Target (Rieske protein): MNTAREVATDAPYIDVMAAADLPPGTQCVHVIGTRRVLLCHPQGQGIFAVSDMCPHARQPLSGGTMNGSSITCLKHGARFDLGNGQPLNGVCKKALQTFEIRIRDERIEVFLPVAP
Starting binder (antibody Fv, heavy chain HC and light chain LC): VH: EVQLQESGPSLVKPSQTLSLTCSVTGDSVSSNDWSWIRKFPGNKLEYMGYINDDGWLDYHPSLKSRISITRDTSKNQYYLQLNSVTTEDTATYYCASNVEGVWGAGTTVTVSS VL: DIVLTQSPATLSVTPGDSVSLSCRASQSVLTVLHWYQQKSHESPRLLIKYASERASGIPSRFSGSGSGTDFTLSINSVETEDFGMYFCQQSAVSPDTFGGGTKLEIK

This is the structural model for those sequences.
Amino acid sequence: MNTAREVATDAPYIDVMAAADLPPGTQCVHVIGTRRVLLCHPQGQGIFAVSDMCPHARQPLSGGTMNGSSITCLKHGARFDLGNGQPLNGVCKKALQTFEIRIRDERIEVFLPVAP
Amino acid sequence: EVQLQESGPSLVKPSQTLSLTCSVTGDSVSSNDWSWIRKFPGNKLEYMGYINDDGWLDYHPSLKSRISITRDTSKNQYYLQLNSVTTEDTATYYCASNVEGVWGAGTTVTVSS
Amino acid sequence: DIVLTQSPATLSVTPGDSVSLSCRASQSVLTVLHWYQQKSHESPRLLIKYASERASGIPSRFSGSGSGTDFTLSINSVETEDFGMYFCQQSAVSPDTFGGGTKLEIK
Repeated sequence: MNTAREVATDAPYIDVMAAADLPPGTQCVHVIGTRRVLLCHPQGQGIFAVSDMCPHARQPLSGGTMNGSSITCLKHGARFDLGNGQPLNGVCKKALQTFEIRIRDERIEVFLPVAP
Repeated sequence: EVQLQESGPSLVKPSQTLSLTCSVTGDSVSSNDWSWIRKFPGNKLEYMGYINDDGWLDYHPSLKSRISITRDTSKNQYYLQLNSVTTEDTATYYCASNVEGVWGAGTTVTVSS
Repeated sequence: DIVLTQSPATLSVTPGDSVSLSCRASQSVLTVLHWYQQKSHESPRLLIKYASERASGIPSRFSGSGSGTDFTLSINSVETEDFGMYFCQQSAVSPDTFGGGTKLEIK
């Protein structure tokens, strides 16, 4: 379990990890407060941040197959667009929650607004 | 604070249908994922299936032809129906919430002539 | 279906001992592996979720570790209330499956 960095971030962006530590084709989960955030770097694409909770299976999405800008949940095969969270294959009706990211000083930062 | 309680017959004859009820308190049956699990003699556990908050069903493949999980939001209950039972369906049946991992106390069902 | 193999089948220990229980999966379940305790005449109680996260209200003497195919539940300084059955469950791949259990009993 990786903890978020607390130093030198603009609220509400949270410094999460070095971009070099998330090479193309890889994923990494971070727990930030009560949220599990999945970072995805599919081949030939930018880096995306999504909830690590498949909204269909209510299980971690991490380890799901990435293809282009999509991720497929291992449990039931629900497929989601990583950029906008839209379900892509009719298995799930609910959208996957996504988060804005930025790369600053070679660090991946995730936009996590303060909880309600 | 979620609590679950199973109810139904303790004895069912072979070839008949086993029907069980799970009564839920502390949460709405329409806002969680609800499962049925059974424990055979000898302590083997089998995940039978679940119904999610949208009504989507996931059944164990070996049971898919015989099982039905349904819910009734007005009674805050969900149900297991298992058709064409044999003595191999003798087990303790549990209902459980997927989100909290909370199980009911279980109900023992014997399938016997 | 993913087979979960728990070992040993029975552990006989004295209160105060520290123990480790093993759960091995037939293929990777990543970290989506949970541990339950079931005492006589009680319903199963969730102890550890996602390999290493203690469920609410679970004493710190319980801990979990592992990923992929090899998982361990550790109990530091077993107490008399800890005796009973322990099951692992994977929920990474449908259908969910359970291990055969480890019985923790007083020596």

The target is a Rieske protein from Pseudomonas, one of a family of electron-transfer proteins that carry a 2Fe-2S cluster. Residues are numbered sequentially along each chain shown. Every structure here, and every effect on binding, is computed; nothing has been measured at the bench.

The binding site is mostly loops: the target's His56 to Pro60, Ser62 and Gly63, Leu74 to His76, and Val91 to Lys94, with Arg36 contributed by a neighboring strand. Its character is strongly basic, with Arg36, Arg58, Lys75, Lys93 and Lys94 all within it, but it also offers the rings of His56 and His76 and the nonpolar surfaces of Pro60 and Leu74.

The starting antibody meets this surface with a row of acids. In the heavy chain, Asp33 pairs with the target's Arg58, Asp53 with Arg58 and Lys94, and Asp54 with Lys94, while Asp58 hydrogen-bonds to His76. HC Tyr50 and HC Trp56 lie against the histidines, and HC Val99 against Arg58. In the light chain, Glu53 pairs with Arg36 and Asp96 with Lys75, Val32 and Tyr50 cover Pro60, and Ser91 hydrogen-bonds to Gln59. Each step below changes one or two residues of the current template, the best design so far.

The first step is LC Val93Phe, in the third light-chain loop. The valine only grazes the target's Lys75. The outcome of Val93Phe is a predicted gain in binding to the target, and the variant becomes the template. The new phenylalanine rests on the target's Leu74. A likely reason is that a large aromatic side chain buries more nonpolar surface there than valine does.

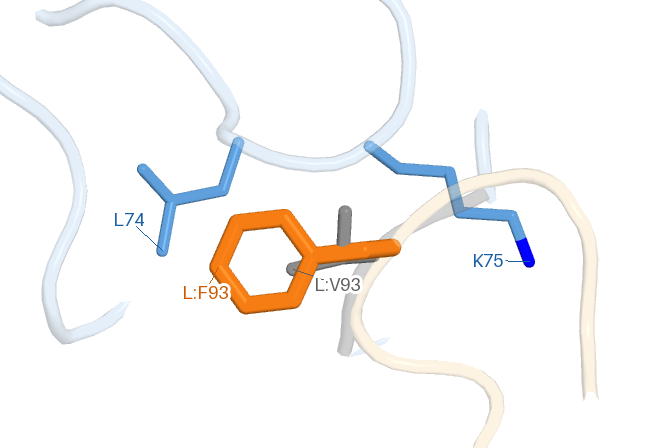
LC Val93Phe in close-up, with the old side chain gray, the new one orange, and the target's Leu74 and Lys75 blue. Throughout, dashed lines are the polar contacts of just the one model drawn; the text follows the consensus of the predictions, so the two can differ.

The next step stays in that loop and pairs LC Ser91Gln with LC Ala92Ile. Ser91 hydrogen-bonds to the target's Gln59, and its backbone does so to both Gln59 and Lys75; Ala92 makes only slight contact with Gln59, Leu74 and Lys75. All told, the double variant is predicted to bind the target more strongly, and both substitutions enter the template. Gln91 keeps a hydrogen bond to Gln59 and now also lies against it, while its backbone still bonds to Lys75. Ile92 reaches Leu74, and HC Asn32 gains a hydrogen bond to Arg58. Larger side chains probably fill this area better, though the pair cannot be separated.

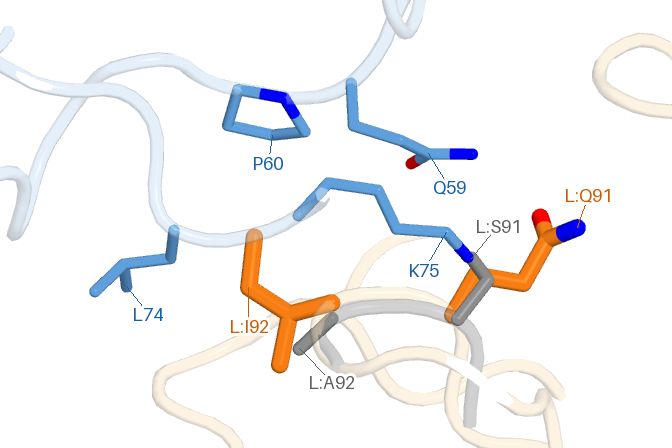
LC Ser91Gln and LC Ala92Ile, shown with the target's Gln59, Pro60, Leu74 and Lys75.

Attention moves to the second heavy-chain loop, with HC Asp54Tyr and HC Asp58Gln made together. Asp54 forms a salt bridge with the target's Lys94; Asp58 hydrogen-bonds to His76 and lies against it. Following Asp54Tyr and Asp58Gln, the binder–target complex shows severely impaired binding in the prediction, so the template stands. The model gives no dependable placement for the variant, so its new contacts are unknown. Both substitutions remove negative charge facing a basic surface, which may well be the cause, but the share of each is unresolved.

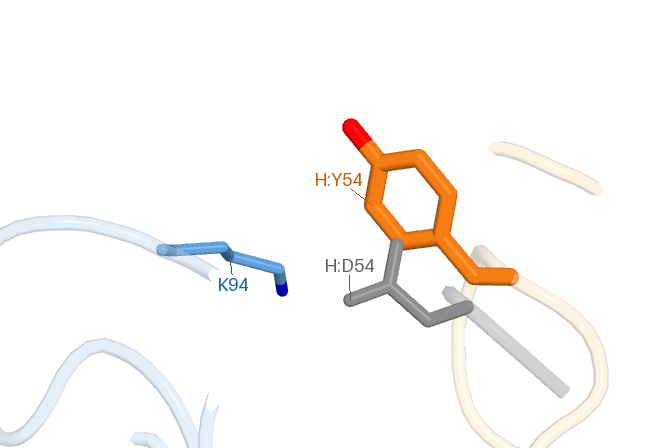
HC Asp54Tyr, with the variant laid onto the earlier design's pose, beside the target's Lys94.

The following step combines HC Ser31Glu, in the first heavy-chain loop, with HC Tyr50Thr, at the start of the second. Ser31 only brushes the target's Arg58, whereas Tyr50 lies against His76. The reading for Ser31Glu with Tyr50Thr is a probable loss in affinity, by prediction, and neither is carried forward. Glu31 touches Arg58 no more firmly than serine did, and Thr50 holds no steady contact. Elsewhere, the model loses the bonds from HC Asn32 to Arg58, HC Asp54 to Lys94 and HC Asp58 to His76. Threonine is probably too small to replace the tyrosine ring against the histidine.

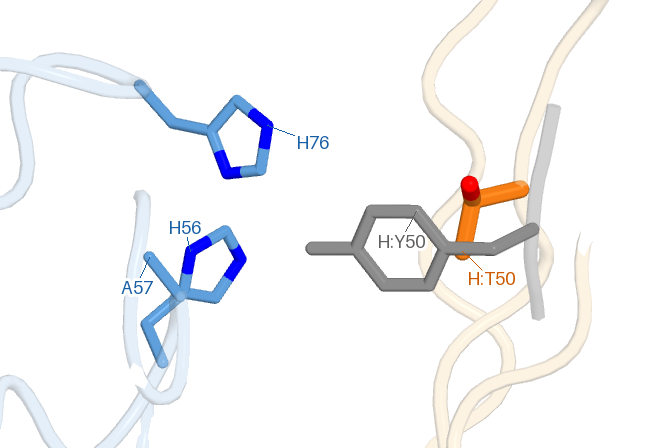
HC Tyr50Thr, shown with the target's His56, Ala57 and His76.

Two aromatic residues change next: HC Trp56Ser and LC Tyr50Leu. Trp56 covers the target's His56 and His76, and LC Tyr50 covers Pro60 from the second light-chain loop. The outcome of Trp56Ser with Tyr50Leu is a large predicted loss of binding to the target, and the template is unchanged. No reliable pose emerges, so the new contacts cannot be described. Serine offers far less surface than tryptophan, and leucine lacks an aromatic ring; either loss could contribute, and the step does not say which matters more.

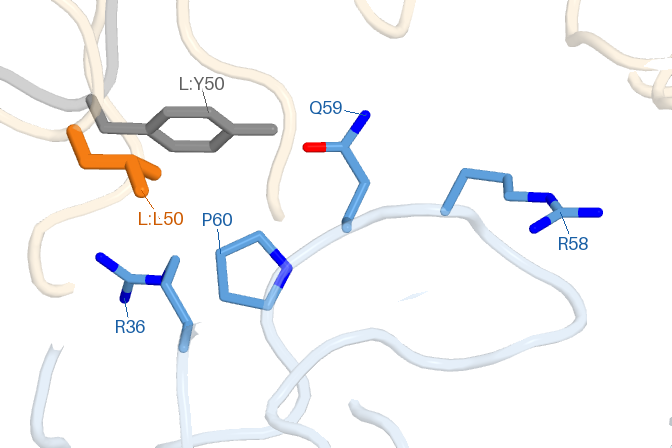
LC Tyr50Leu, shown with the target's Arg36, Arg58, Gln59 and Pro60.

HC Asp53Gln and HC Asp58Asn follow, again in the second heavy-chain loop. Asp53 forms salt bridges with two target residues, Arg58 and Lys94, while Asp58 hydrogen-bonds to His76 and lies against it. All told, the Asp53Gln and Asp58Asn variant is predicted to bind the target much more weakly, and the template stays as it is. The variant's pose is too uncertain to list contacts. Glutamine and asparagine are polar but uncharged, so neither can form a salt bridge; that is a plausible reason at position 53, though the effects remain joined.

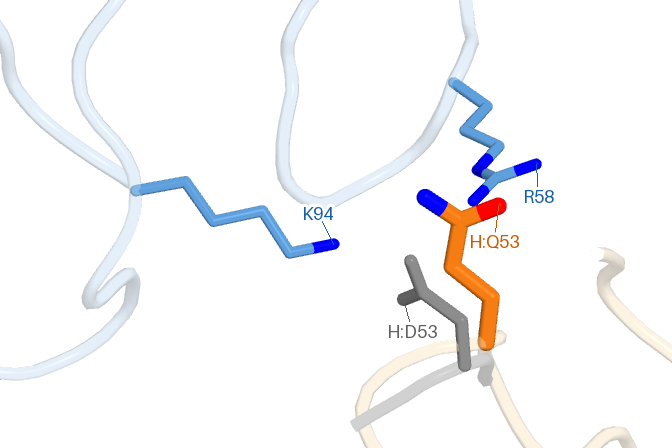
HC Asp53Gln, with the variant laid onto the earlier design's pose, beside the target's Arg58 and Lys94.

A single substitution comes next, HC Trp56Tyr. The tryptophan covers the target's His56 and His76. Following Trp56Tyr, the binder–target complex shows essentially unchanged binding in the prediction, and the template keeps its tryptophan. Tyr56 lies against the same two histidines. One aromatic side chain apparently serves here about as well as the other.

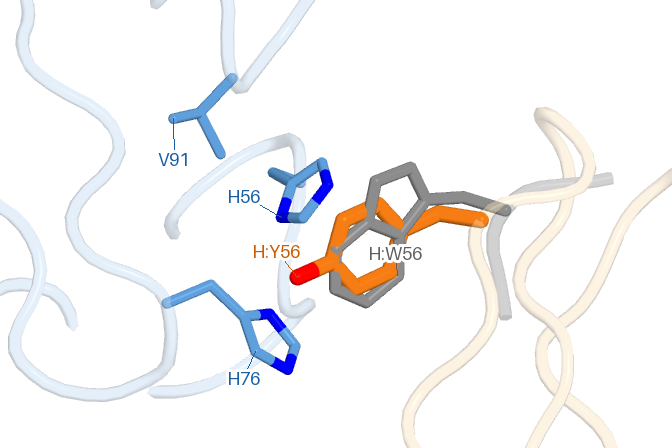
HC Trp56Tyr, shown with the target's His56, His76 and Val91.

HC Tyr50Met is now paired with LC Ser94Asn. Tyr50 lies against the target's His76, and LC Ser94 makes only slight contact with Lys75 and His76. The reading for Tyr50Met with Ser94Asn is a large probable loss in affinity, by prediction, and both are set aside. Met50 shifts to Ala57, and Asn94 lies against Lys75. The model even adds contacts, among them a hydrogen bond from the HC Asn52 side chain to the backbone of His56 and another from HC Trp56 to His56, but LC Gln91 loses its bond to Gln59. The missing aromatic contact with His76 may matter, yet the contacts do not account for so large a drop.

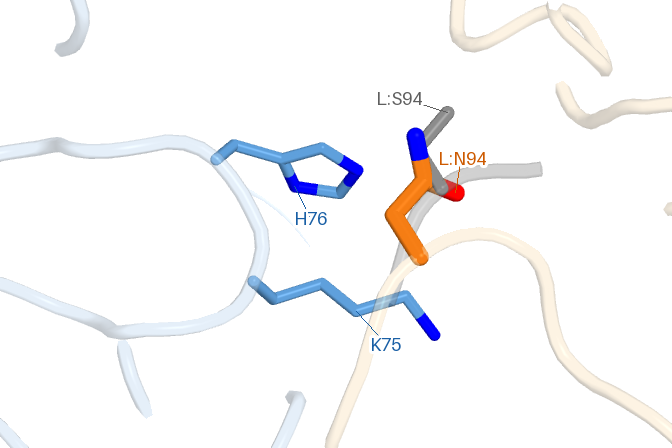
LC Ser94Asn, shown with the target's Lys75 and His76.

The next step trims both chains, with HC Val99Ala in the third heavy-chain loop and LC Glu53Val in the second light-chain loop. Val99 lies against the target's Arg58; Glu53 forms a salt bridge with Arg36. The outcome of Val99Ala with Glu53Val is a predicted loss of binding to the target, and the template remains. Neither new residue keeps a steady contact. Alanine is smaller than valine, and valine cannot pair with an arginine, so each change plausibly costs something.

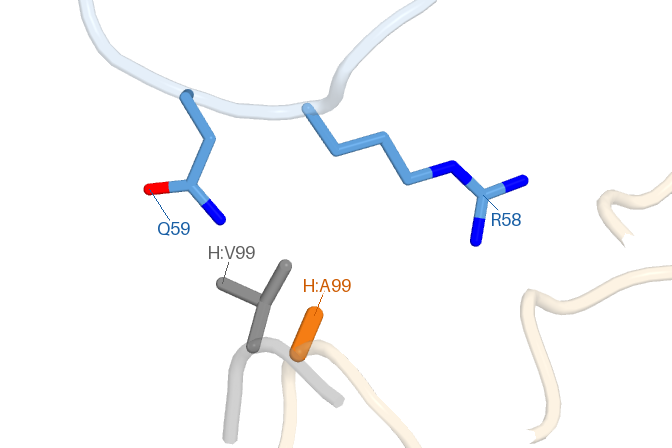
HC Val99Ala, shown with the target's Arg58 and Gln59.

HC Asp33Trp, in the first heavy-chain loop, is made together with LC Tyr50His. Asp33 forms a salt bridge with the target's Arg58, and LC Tyr50 covers Pro60. All told, the Asp33Trp and Tyr50His variant is predicted to bind the target much more weakly, and the template does not change. The model does not settle on a trustworthy arrangement. Tryptophan is bulky and cannot supply the negative charge that faces Arg58, a likely part of the problem, though the histidine may share in it.

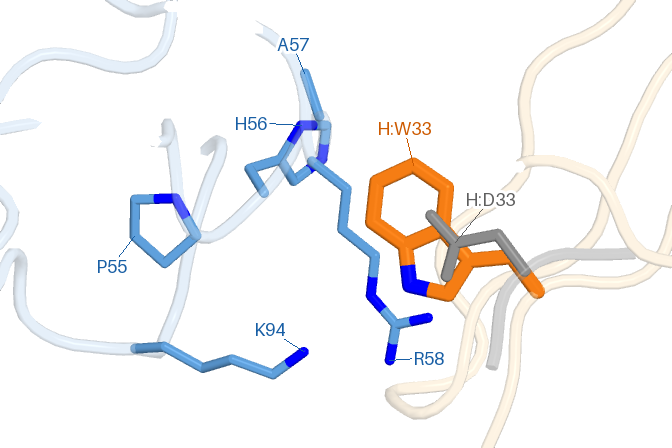
HC Asp33Trp, shown with the target's Pro55, His56, Ala57, Arg58 and Lys94.

HC Asp53Gln returns, this time beside LC Ser94Trp. Asp53 still bridges the target's Arg58 and Lys94, and Ser94 still only grazes Lys75 and His76. Following Asp53Gln and Ser94Trp, the binder–target complex shows severely impaired binding in the prediction, so neither is adopted. Contacts cannot be read from so uncertain a pose. Loss of the charge at position 53 is again a reasonable suspect, but the bulky tryptophan at LC 94 could also be at fault.

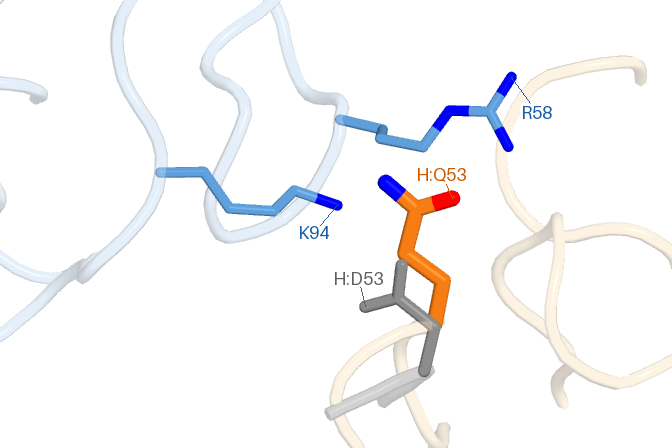
HC Asp53Gln, shown with the target's Arg58 and Lys94.

HC Asp54Glu is then combined with HC Trp56Tyr, the latter already seen alone. Asp54 forms a salt bridge with the target's Lys94, and Trp56 covers His56 and His76. The reading for Asp54Glu with Trp56Tyr is a probable gain in affinity, by prediction, and both enter the template. The Glu54 side chain hydrogen-bonds to the backbone of Lys93 and Lys94 and lies against both residues. Tyr56 keeps its two histidines, and the HC Asn52 side chain gains a bond to the backbone of His56. Because Trp56Tyr alone makes no real difference, the gain probably depends on Asp54Glu, whose longer acidic side chain can reach farther.

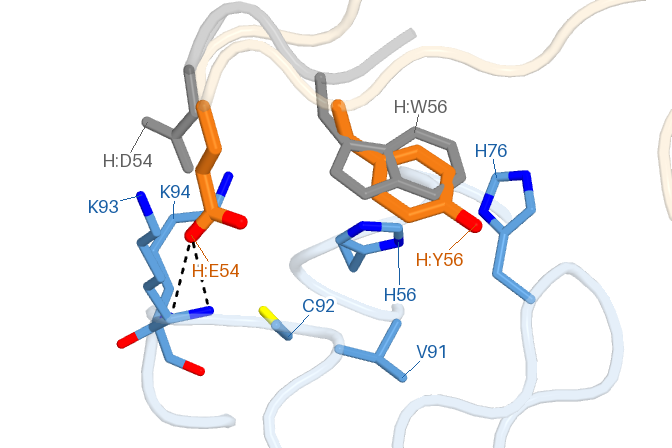
HC Asp54Glu and HC Trp56Tyr, shown with the target's His56, His76, Val91, Cys92, Lys93 and Lys94.

On this template, HC Ser31Ala is joined by HC Asp58Tyr. The backbone of Ser31 hydrogen-bonds to the target's Arg58; Asp58 hydrogen-bonds to His76 and lies against it. The outcome of Ser31Ala with Asp58Tyr is a large predicted loss of binding to the target, and the template holds. The new contacts are not reliably modelled. Tyrosine replaces a small acid with a bulky neutral ring, which is the likelier source of trouble, since alanine still has a backbone able to bond; this remains an inference.

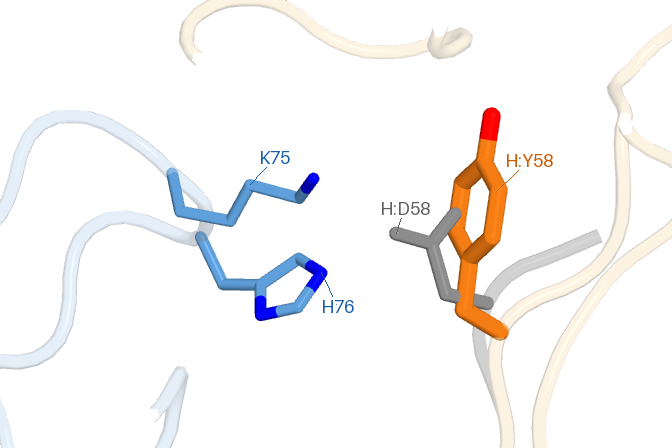
HC Asp58Tyr, with the variant laid onto the earlier design's pose, beside the target's Lys75 and His76.

HC Glu54Phe and LC Ile92Val are tried together. The Glu54 side chain bonds to the backbone of the target's Lys93 and Lys94 and lies against both, while Ile92 rests on Leu74. All told, the Glu54Phe and Ile92Val variant is predicted to bind the target much more weakly, and the template is retained. Its pose is not dependable. Phenylalanine can neither carry the charge nor make the side-chain hydrogen bonds of glutamate, so it probably bears much of the cost, though the smaller valine is not cleared.

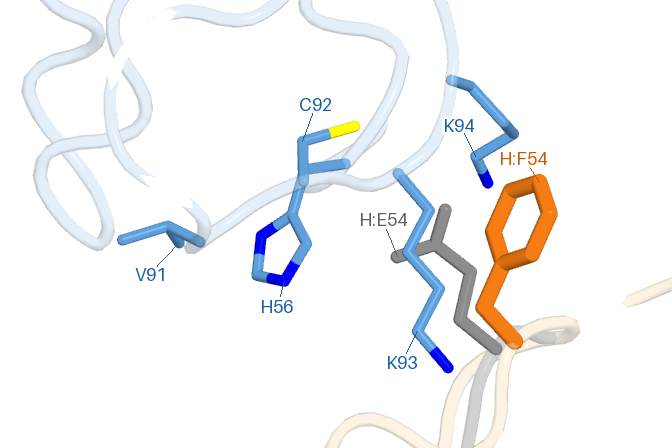
HC Glu54Phe, with the variant laid onto the earlier design's pose, near the target's His56, Val91, Cys92, Lys93 and Lys94.

LC Ser94Asp is made alone. Ser94 has only slight contact with the target's Lys75 and His76. Following Ser94Asp, the binder–target complex shows impaired binding in the prediction, and serine stays. Yet Asp94 forms a salt bridge with Lys75 and a hydrogen bond to His76, and LC Glu53 pairs with Arg36. These contacts look favorable and do not explain the result. An added salt bridge is evidently no guarantee of a better prediction.

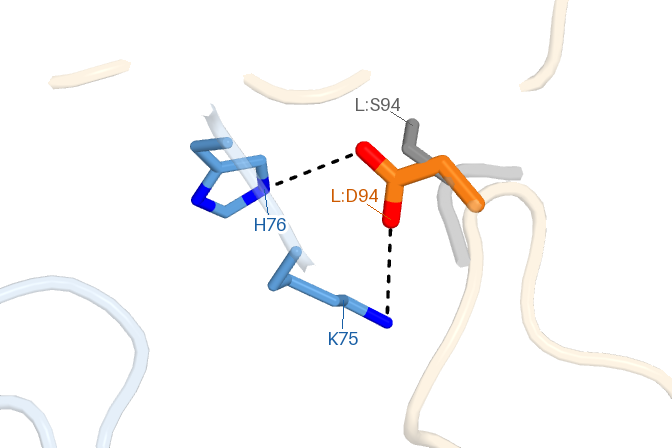
LC Ser94Asp, shown with the target's Lys75 and His76.

LC Gln91Gly and LC Phe93Ala revisit two positions changed earlier. The Gln91 side chain hydrogen-bonds to the target's Gln59 and lies against it, its backbone bonds to Lys75, and Phe93 rests on Leu74. The reading for Gln91Gly with Phe93Ala is a large probable loss in affinity, by prediction, and the template is kept. No contacts can be assigned with confidence. Glycine has no side chain to engage Gln59, and alanine leaves little to cover Leu74, so both probably contribute.

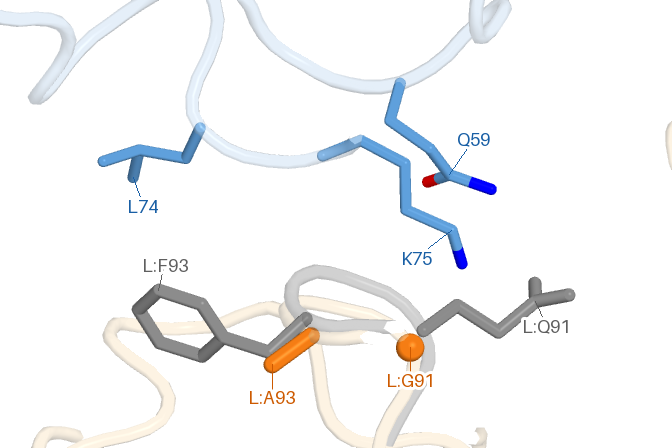
LC Gln91Gly and LC Phe93Ala, with the variant laid onto the earlier design's pose, beside the target's Gln59, Leu74 and Lys75.

HC Asp53Asn is paired with LC Ser94Asn. Asp53 lies against the target's Arg58 and forms salt bridges with Arg58 and Lys94; Ser94 makes slight contact with Lys75 and His76. The outcome of Asp53Asn with Ser94Asn is a large predicted loss of binding to the target, and the template is again unchanged. The pose is unreliable. Asparagine is close to aspartate in size but lacks its charge, so the lost charge is a likely cause, with the light-chain change still a possible contributor.

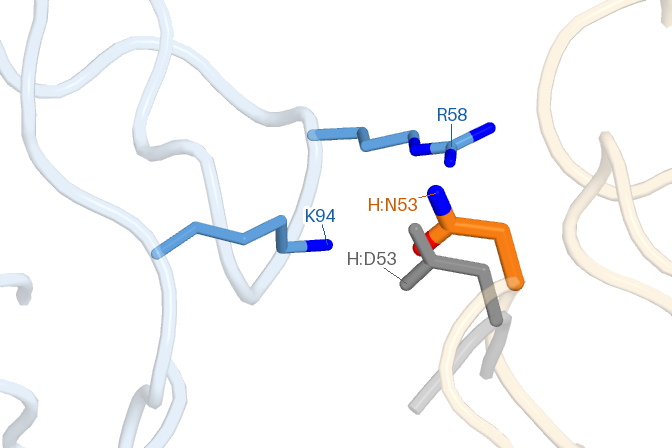
HC Asp53Asn, with the variant laid onto the earlier design's pose, beside the target's Arg58 and Lys94.

The best design overall is therefore the template set by HC Asp54Glu and HC Trp56Tyr, which also carries LC Ser91Gln, LC Ala92Ile and LC Val93Phe. It is predicted to bind far more strongly than the starting antibody, although its interface is modelled with only moderate confidence.

Best design: VH: EVQLQESGPSLVKPSQTLSLTCSVTGDSVSSNDWSWIRKFPGNKLEYMGYINDEGYLDYHPSLKSRISITRDTSKNQYYLQLNSVTTEDTATYYCASNVEGVWGAGTTVTVSS VL: DIVLTQSPATLSVTPGDSVSLSCRASQSVLTVLHWYQQKSHESPRLLIKYASERASGIPSRFSGSGSGTDFTLSINSVETEDFGMYFCQQQIFSPDTFGGGTKLEIK

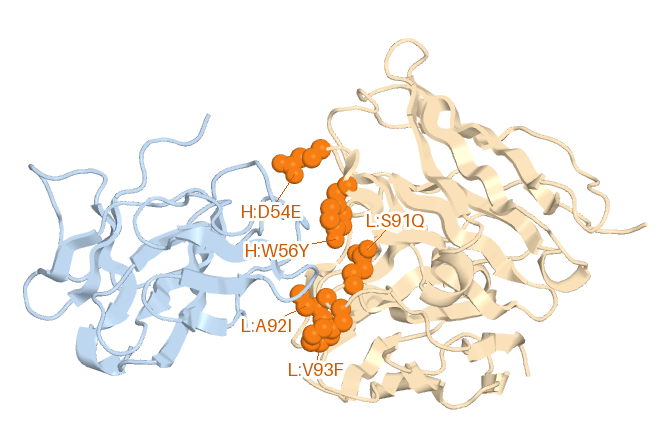
The whole final complex, with the target pale blue, the binder pale orange, and the side chains that differ from the start as orange spheres.

What the predictions favor for this target is, first, acid against its basic patch. HC Asp53, facing Arg58 and Lys94, is the clearest case: glutamine and asparagine both accompany large losses, though always alongside another substitution. HC 54 favors an acid, and glutamate appears better than aspartate, while tyrosine and phenylalanine appear in much weaker variants. HC Asp33 and HC Asp58 are best left alone on present evidence, with the same caution about paired changes.

Second, the histidines favor aromatic neighbors. At HC 56, tryptophan and tyrosine are interchangeable, while serine appears in a poor variant. At HC 50, tyrosine is preferred to threonine or methionine, and at LC 50, tyrosine over Pro60 is preferred to leucine or histidine, though none of these replacements is tested alone.

Third, the third light-chain loop favors side chains that fill space. Phenylalanine at LC 93 improves the prediction by itself, and glutamine at LC 91 with isoleucine at LC 92 improves it as a pair; cutting back to glycine and alanine at 91 and 93 goes with a large loss.

What to avoid is neutralizing the acids, shrinking the residues that cover His76, Pro60 or Leu74, and adding charge merely because a lysine is near. LC 94 shows the last point: aspartate alone weakens the prediction despite its new salt bridge, and serine remains the best residue tried there.